# Editing a nanobody against a Paenibacillus helix-turn-helix regulator

Our target is a helix-turn-helix transcriptional regulator from Paenibacillus: MTEQEIYTFIGSNIRRWRISKKWTQDELGVKLEMSRPSISNIEAGRHHISLHLLFRLAVILEISPQELISQ

Our starting binder is a nanobody: QVQLVESGGGSVQAGGSLRLSCAASGSTISTYDFGWYRQAPGKQRELVAAIISNGVAAYADFVKGRFTISRDNAKNTVYLQMNSLKPEDTAVYYCKAERVRGIGSGGGDSYWGQGTQVTVSS

A model of the two together, with the target as the first chain:
């Protein structure tokens, strides 16, 4: 059993919202205290984002967490 | 070390309600985040609702205010109240516990239940 499609979907939402803010991956990384490669892995779904980080990310993007888990 | 057992599933007619429980043992749930996921036959598992350790919750759009996730630390249990059920809600529902480990957490500290079947007939 694999969760991969969940994280690919969430990652694409994170990327879309970051781009809408006109932020680079480096800039998002600074806000999260994470490296740019870590942001890239999350956006691609290679790194399985935890629920804790997902909720924190929603705060940083100034959106509700629902925007990251919904299409 | 955490074991999760889902219960409360069953068959119901459209418009009905069910309350799912996710009872945890082996550790207290106070430092865990939880998600309810579902998987319909032939479909991929999807996140339905999440609740983090401080009680803040989030829901997928298809829930549309019909479901409520909650936690009861005294009973070591997480719930999913499902109202106004539709046939498309038919699926096996799983709870997942994630231990909070700080920034950039990876796999290894998560636990799944065995699932409970929900069937909604029209």
């Amino acid at each position: 059993m694999t969760e991969q499609e969940i994280y690919t979907f969430i990652g694409s939402n994170i990327r879309r919202w970051r781009i809408s803010k006109k932020w680079t991956q480096d800039e998002l990384g600074v806000k999260l205290e994470m490296s740019r490669p870590s942001i890239s892995n999350i956006e691609a779904g290679r790194h399985h984002i935890s629920l804790h980080l997902l909720f924190r990310l929603a705060v940083i993007l100034e959106i509700s967490p629902q925007e990251l888990i919904s299409q | 070390q955490v074991q999760l057992v889902e219960s409360g599933g069953g068959s119901v007619q459209a418009g009905g309600s069910l309350r799912l429980s996710c009872a945890a043992s082996g550790s207290t749930i106070s430092t865990y985040d939880f998600g309810w996921y579902r998987q319909a036959p032939g479909k991929q598992r999807e996140l339905v609702a999440a609740i983090i350790s401080n009680g803040v919750a989030a829901y997928a759009d298809f829930v549309k205010g019909r479901f409520t996730i909650s936690r009861d630390n005294a009973k070591n249990t997480v719930y999913l109240q499902m109202n106004s059920l539709k046939p498309e809600d038919t699926a096996v529902y799983y709870c997942k516990a994630e231990r909070v480990r700080g920034i950039g957490s990876g796999g290894g500290d998560s636990y799944w239940g065995q699932g409970t079947q929900v069937t909604v007939s029209s």

Every structure and binding effect here comes from computation, not measurement. Residues are numbered sequentially along each chain, without an antibody numbering scheme.

The site centres on the target's helical L51 and F55, which meet the binder's CDR2. The binder's framework reaches the target's first helix and its C-terminal end, while CDR3 stretches from E3 and Y7 to the loop around H47. Each mutant is made from, and compared with, the best design so far, which we call the template.

## D33L, F34T and G106W

In CDR1, D33 rests on the target's L51 and hydrogen-bonds to the H52 backbone, while F34 grazes L51. CDR3's G106 brushes the target's H47. Do D33L, F34T and G106W hurt predicted binding?

Yes, badly: the complex cannot be modelled with confidence. Leucine cannot make the aspartate's hydrogen bond, and threonine may support CDR1 less well than phenylalanine, but we cannot separate the three effects.

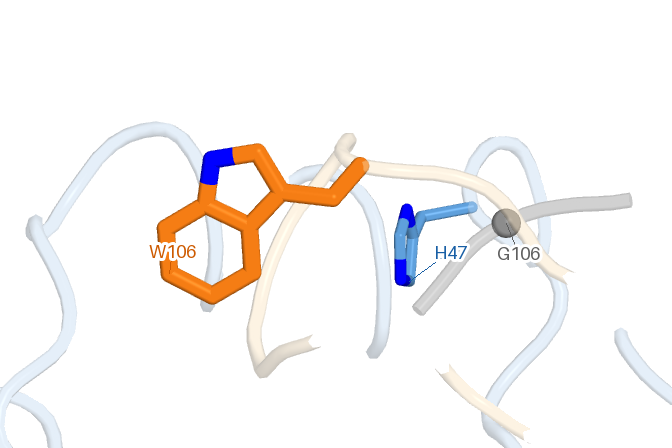
G106W is overlaid on the template's pose near H47, with the old side chain gray, the new one orange and the target blue. In every panel, a dashed line is a polar contact in that particular model; the text follows the consensus of the predictions, so the two can differ.

## D33E, E98Y and G106M

Like D33, CDR3's E98 lies against the target's L51, and it hydrogen-bonds to that residue's backbone. G106 only skims the target's H47. Should D33E, E98Y and G106M be avoided?

Together, yes: predicted binding drops sharply, and no reliable pose emerges. Both acids probably accept bonds from backbone NH groups at the start of a target helix, an arrangement that longer side chains could upset.

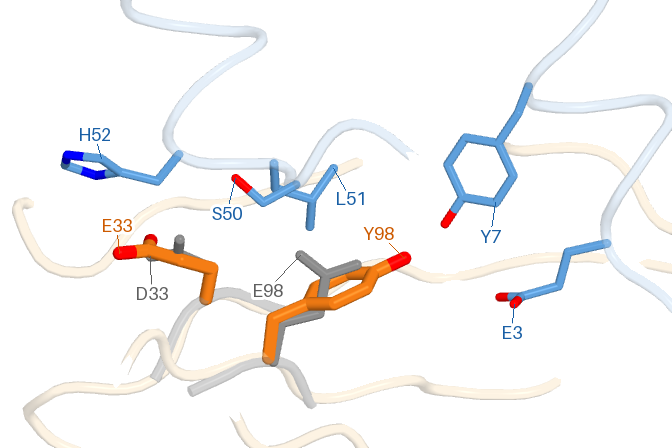
D33E and E98Y are overlaid on the template's pose beside target E3, Y7, S50, L51 and H52.

## I52L, A58S and K96R

In CDR2, I52 covers the target's L51 and F55, and A58 nestles against F55, P65 and Q66. CDR3's K96 forms a salt bridge with target E3 and a hydrogen bond with Y7. Do I52L, A58S and K96R leave predicted binding intact?

No, they impair it severely, leaving the binder's placement uncertain. Each swap looks conservative, yet altered branching, an added hydroxyl or a broader charged group could each spoil a close fit.

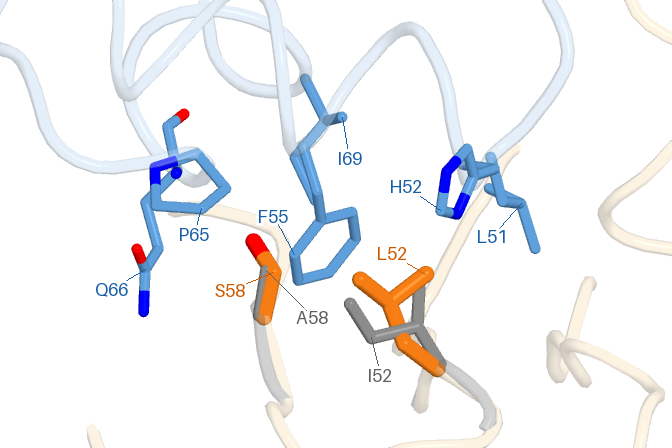
I52L and A58S are overlaid on the template's pose among target L51, H52, F55, P65, Q66 and I69.

## A58Q

The binder's A58 offers just a methyl group to the target's F55, P65 and Q66. Does A58Q alone hurt predicted binding?

Yes, greatly, and no dependable complex results. This time one edit is responsible. Glutamine is probably too long and too polar for this tight, largely hydrophobic spot.

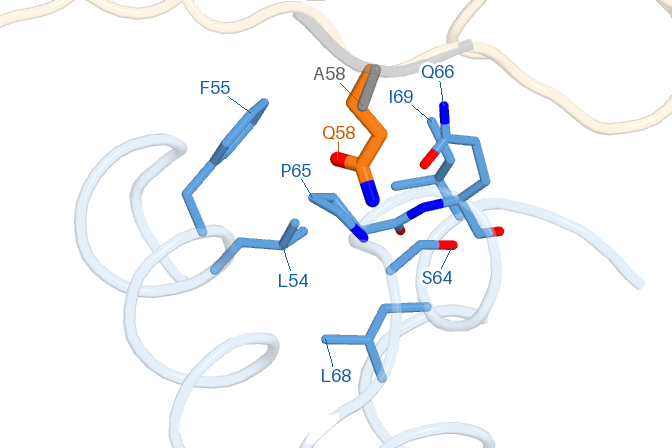
A58Q is overlaid on the template's pose, with target L54, F55, P65, Q66 and I69 nearby.

## V56M, A57T and G107D

In CDR2, V56 leans on the target's F55, and A57 grazes F55 and Q66. CDR3's G107 has no lasting contact. Should V56M, A57T and G107D be avoided?

No, they boost predicted binding, and this mutant becomes the template. M56 stays on F55, T57 brushes it, and D107 makes no regular contact. The framework's D61 gains a hydrogen bond and close contact with target Q66, while the binder's D33 and V100 lose their links to H52. Flexible methionine may fit the aromatic ring better, though the credit belongs to the set.

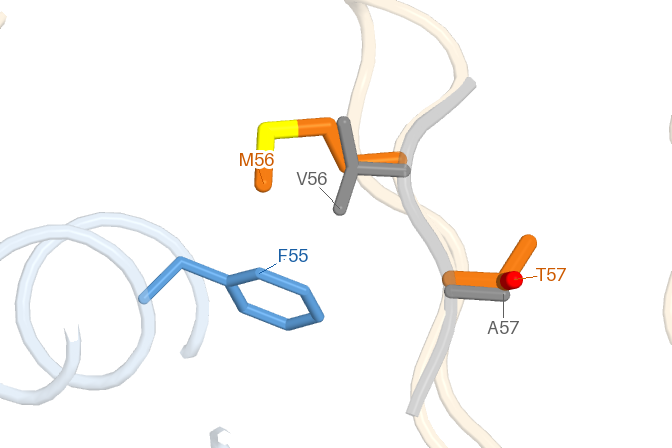
V56M and A57T are shown beside the target's F55.

## A50G

CDR2's A50 sits against the target's L51 and F55. Does A50G leave predicted binding intact?

No, the loss is large, and the model finds no convincing pose. Removing the methyl group probably leaves a gap in the hydrophobic centre, and glycine may also loosen the binder's strand.

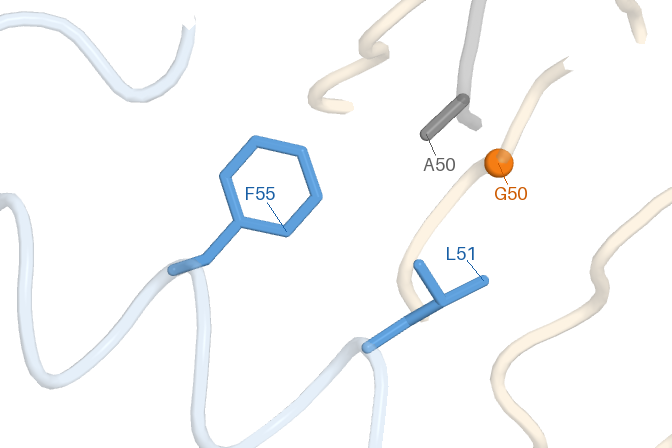
A50G is shown with the target's L51 and F55.

## K96L, G102Y and S105T

Within CDR3, K96 bonds to the target's E3 and Y7, G102 has no stable partner, and S105 skims target S50. Do K96L, G102Y and S105T hurt predicted binding?

Yes, they weaken it. Neither L96 nor Y102 engages the target, T105 only grazes M34 and H47, and the binder's D61 lets go of Q66. Losing the lysine's polar bonds is the likeliest cause.

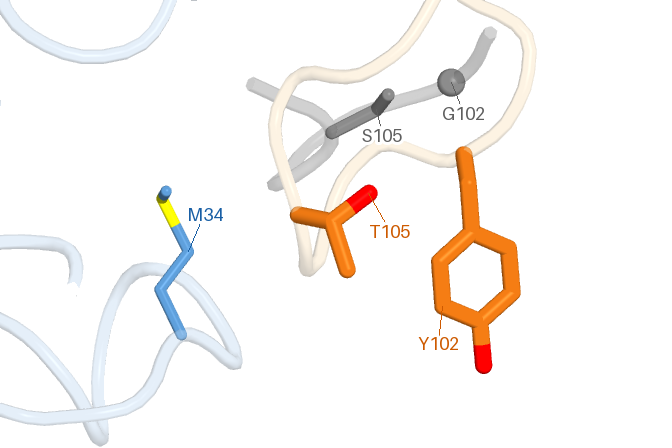
S105T and G102Y are shown near target M34, with the template overlaid on the mutant's pose.

## G104N, S105L and G106L

These CDR3 positions touch the target only lightly: G104 at M34 and L53, S105 at S50, and G106 along H47 to S50. Should G104N, S105L and G106L be avoided?

No, predicted binding improves, and all three join the template. L106 now lies firmly against H47, which N104 and L105 merely brush. Leucine on the histidine ring is a plausible gain, and replacing glycines may also steady the loop.

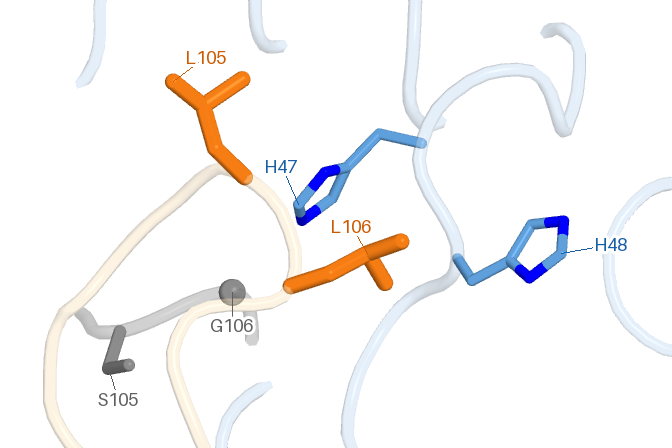
G106L and S105L are shown near target H47 and H48, with the previous template overlaid on the mutant's pose.

## G35A, K96F and L105I

CDR1's G35 grazes the target's L51. In CDR3, K96 holds target E3 and Y7, and L105 brushes H47. Do G35A, K96F and L105I leave predicted binding intact?

No, it falls steeply. A35 and F96 both press on the target's L51, and I105 reaches L53. However, the lysine's bonds are gone, the binder's A50 loses L51, and D61 loses Q66. The new hydrophobic contacts seem to displace better ones.

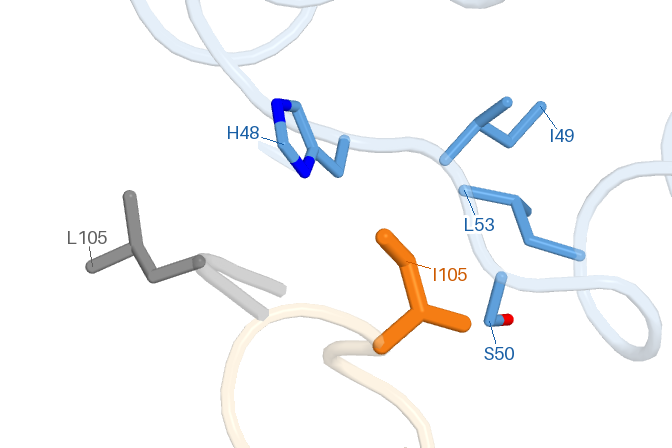
L105I is shown near target H48, I49, S50 and L53, with the template overlaid on the mutant's pose.

## D33R, T57V and A58R

The binder's D33 rests on the target's L51, T57 skims F55, and A58 fits against F55 and P65. Do D33R, T57V and A58R hurt predicted binding?

Yes, severely, with no trustworthy pose to inspect. Arginine reverses the charge at 33 and brings a long, charged chain to 58, where glutamine already seemed too much. We learn little about T57V.

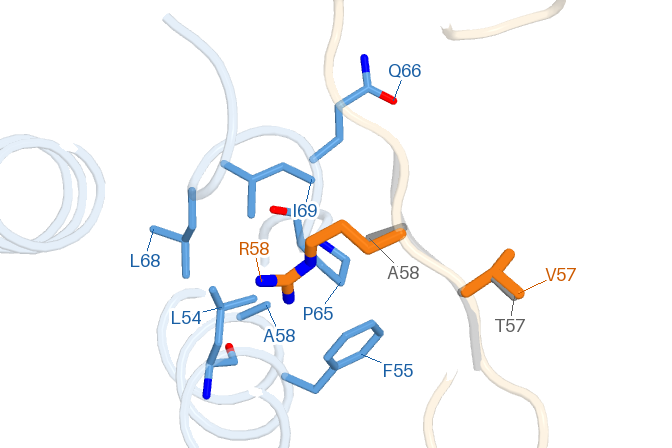
A58R and T57V are overlaid on the template's pose near target L54, F55, P65, Q66 and I69.

## G35M, K96D and L105S

The binder's G35 and L105 lightly touch the target's L51 and H47, respectively, while K96 pairs with E3 and Y7. Should G35M, K96D and L105S be avoided?

As a set, yes: predicted binding plunges and the complex is left unresolved. Aspartate would be expected to repel the target's E3, and methionine may crowd L51.

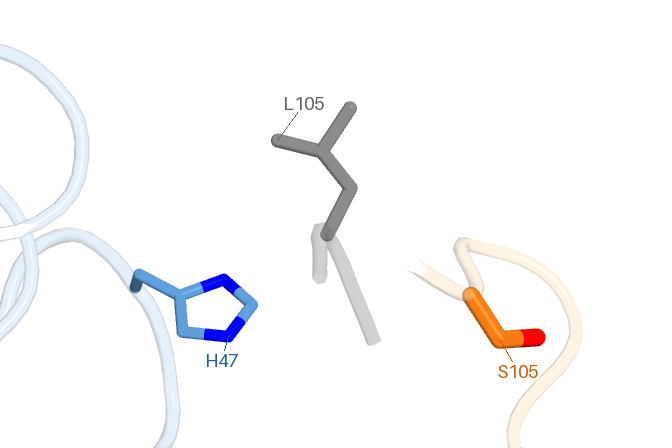
L105S is overlaid on the template's pose beside target H47.

## N54S, M56R and L106G

In CDR2, N54 makes no lasting contact and M56 lies on the target's F55. CDR3's L106 covers target H47. Do N54S, M56R and L106G leave predicted binding intact?

No, they impair it. S54 stays clear of the target and the new arginine still reaches F55, but G106 only grazes H47, and the binder's D61 sits less snugly against Q66. Losing the leucine's surface or putting charge beside F55 could account for the drop.

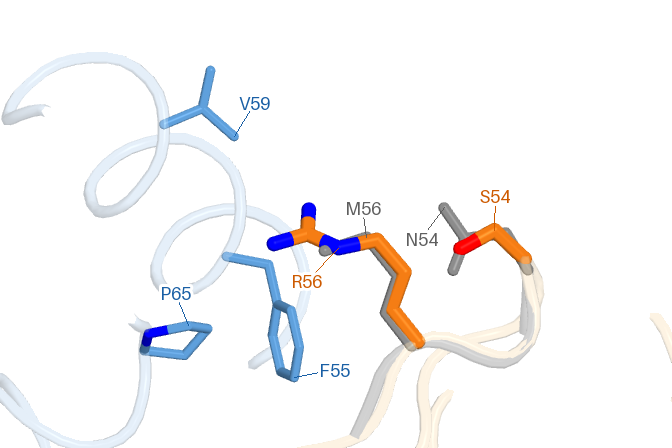
M56R and N54S are shown with target F55, V59 and P65.

## A58Y, Y59L and L105N

In CDR2, A58 meets the target's F55 and P65, while Y59 skims Q66, I69 and S70. CDR3's L105 brushes target H47. Do A58Y, Y59L and L105N hurt predicted binding?

Yes, heavily, and no clear docking arrangement is found. A tyrosine ring probably cannot fit in the alanine's place, though the other edits may contribute.

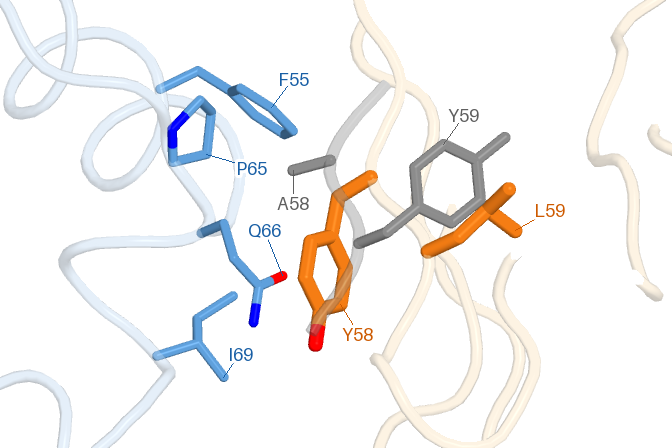
A58Y and Y59L are shown with target F55, P65, Q66 and I69.

## F34M, A58M and Y59D

The binder's F34 grazes the target's L51, A58 sits against F55 and P65, and Y59 lightly meets Q66, I69 and S70. Should F34M, A58M and Y59D be avoided?

Yes, in combination they cut predicted binding sharply. Yet the contacts look richer. The methionine at 34 still grazes L51, M58 adds target L54 and I69, and D59 hydrogen-bonds to Q66 while D61 loses its bond there. The binder's D33 and L105 also gain hydrogen bonds. These contacts do not explain the drop, although strain from bulk at 58 might.

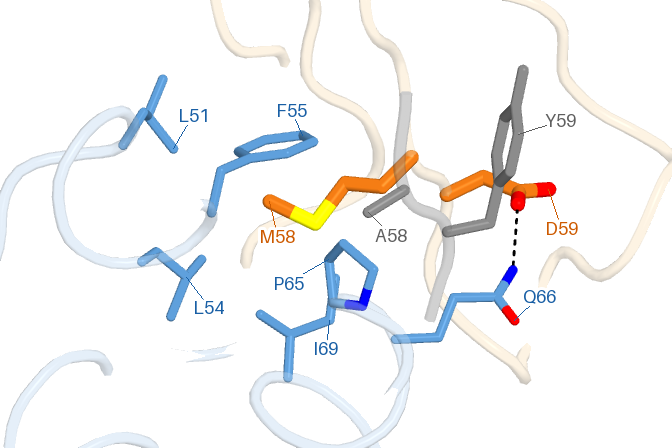
A58M and Y59D are shown among target L51, L54, F55, P65, Q66 and I69.

## G35A

CDR1's G35 makes only glancing contact with the target's L51. Does G35A alone leave predicted binding intact?

No, it weakens it. A35 still only grazes L51, but contacts shift elsewhere. The binder's D33 and D61 gain hydrogen bonds to target H52 and S70, while R45 leaves I6, W112 loses its bond to E3, and D61 loosens against Q66. Even a methyl group may nudge the binder out of position.

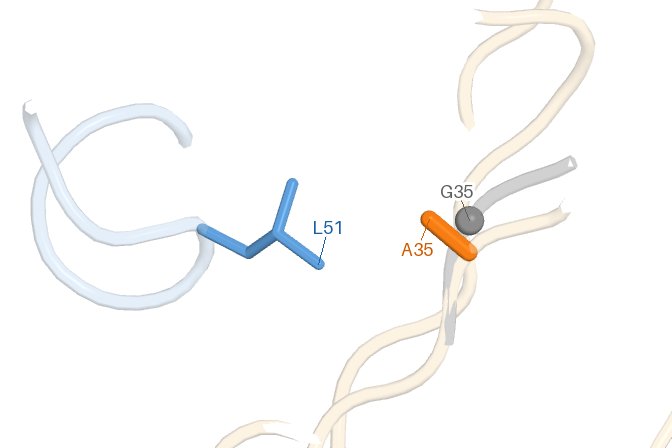
G35A is shown beside the target's L51.

## A58N

The binder's A58 tucks against the target's F55 and P65. Does A58N hurt predicted binding?

Yes, by a wide margin, and the pose becomes unreliable. Asparagine is shorter than glutamine, but still larger and more polar than alanine. Taken together, the substitutions at 58 suggest a need to be both small and nonpolar.

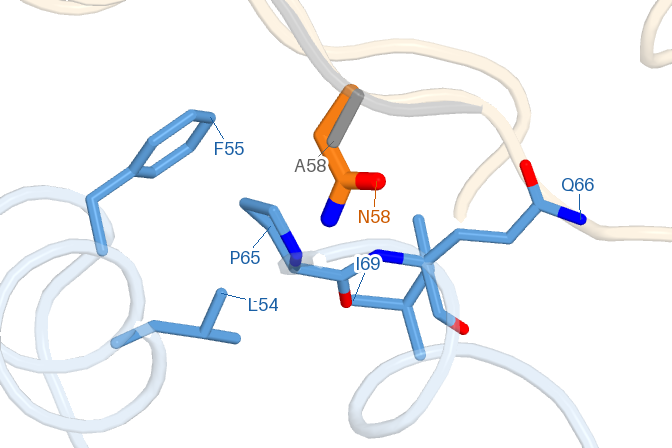
A58N is overlaid on the template's pose among target L54, F55, P65, Q66 and I69.

## T57D, K96N and L106P

The binder's T57 skims the target's F55, K96 bonds to E3 and Y7, and L106 lies on H47. Should T57D, K96N and L106P be avoided?

Together, yes: predicted binding suffers a large drop. D57 grazes target F55 and Q66, N96 only brushes L51, and P106 loses touch with the target. The binder's D61 trades Q66 for a hydrogen bond to S70. Giving up both CDR3 anchors probably explains much of the loss.

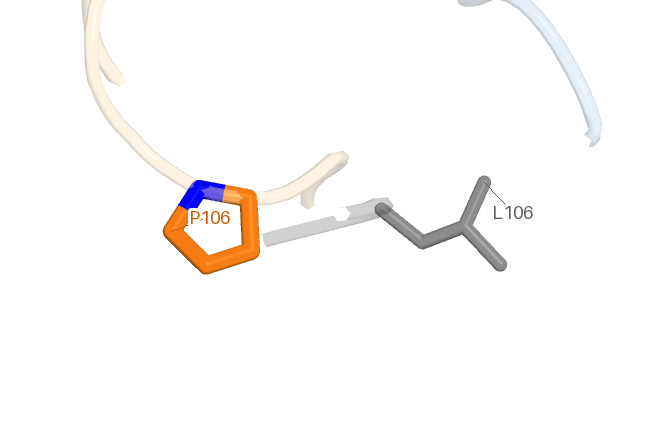
L106P is shown with the template overlaid on the mutant's pose and no target residue close enough to draw.

## G108Y

CDR3's G108 has no regular contact with the target. Does G108Y leave predicted binding intact?

Yes, and it improves it, so the tyrosine enters the template. Y108 lies along the target's H48, I49 and S50 and hydrogen-bonds to the H48 backbone. The binder's L105 gains target R56 and L106 gains target M34, though D61 loosens against Q66. Tyrosine likely suits this loop because it offers both a broad ring and a polar tip.

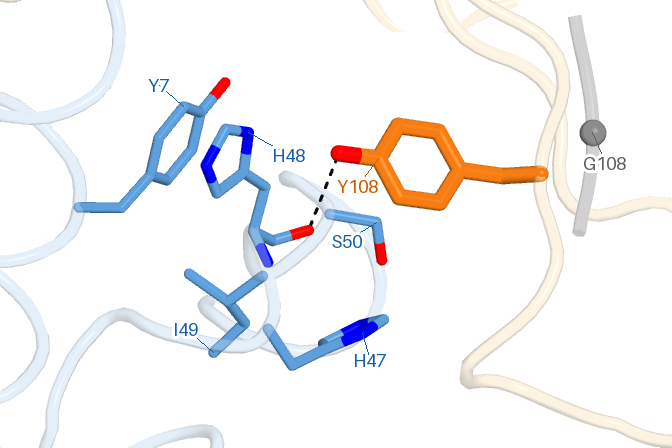
G108Y is shown with target Y7, H47, H48, I49 and S50.

## The resulting design

The best design carries V56M, A57T, G104N, S105L, G106L, G107D and G108Y: QVQLVESGGGSVQAGGSLRLSCAASGSTISTYDFGWYRQAPGKQRELVAAIISNGMTAYADFVKGRFTISRDNAKNTVYLQMNSLKPEDTAVYYCKAERVRGINLLDYDSYWGQGTQVTVSS

It is predicted to bind far better than the starting nanobody, with a confidently modelled interface.

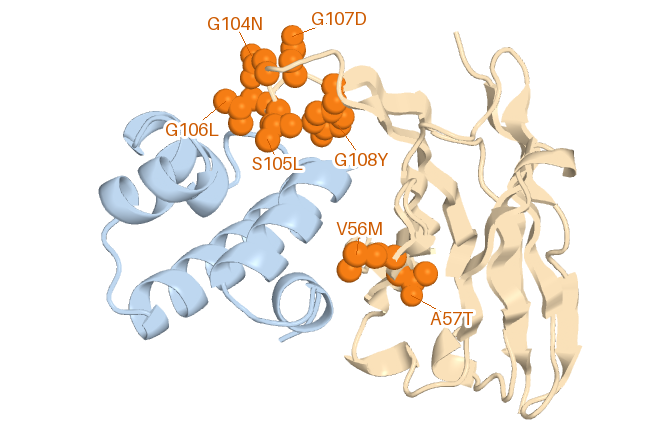
The whole final complex is shown with the target pale blue, the binder pale orange and the changed side chains as orange spheres.

## What this target wants from a binder

The predictions favor a close hydrophobic fit around the target's L51 and F55, supplied by the binder's A50, I52, M56 and A58. They disfavor shrinking A50, adding a side chain at G35, or making 58 larger or polar.

Around that centre, they favor lysine at binder position 96 for the target's E3 and Y7, and keeping the acids D33 and E98 beside L51, although these positions were only edited alongside others. The unedited framework supplies the rest: Y37, Q44, R45 and W112 meet the target's first helix, while L47 and D61 meet its C-terminal end.

The room for predicted gains lies mainly in the glycine-rich part of CDR3, with leucine at 106 against the target's M34 and H47, and tyrosine at 108 along H48 to S50. Here the predictions favor adding bulk, provided the tight centre and the polar anchors stay in place.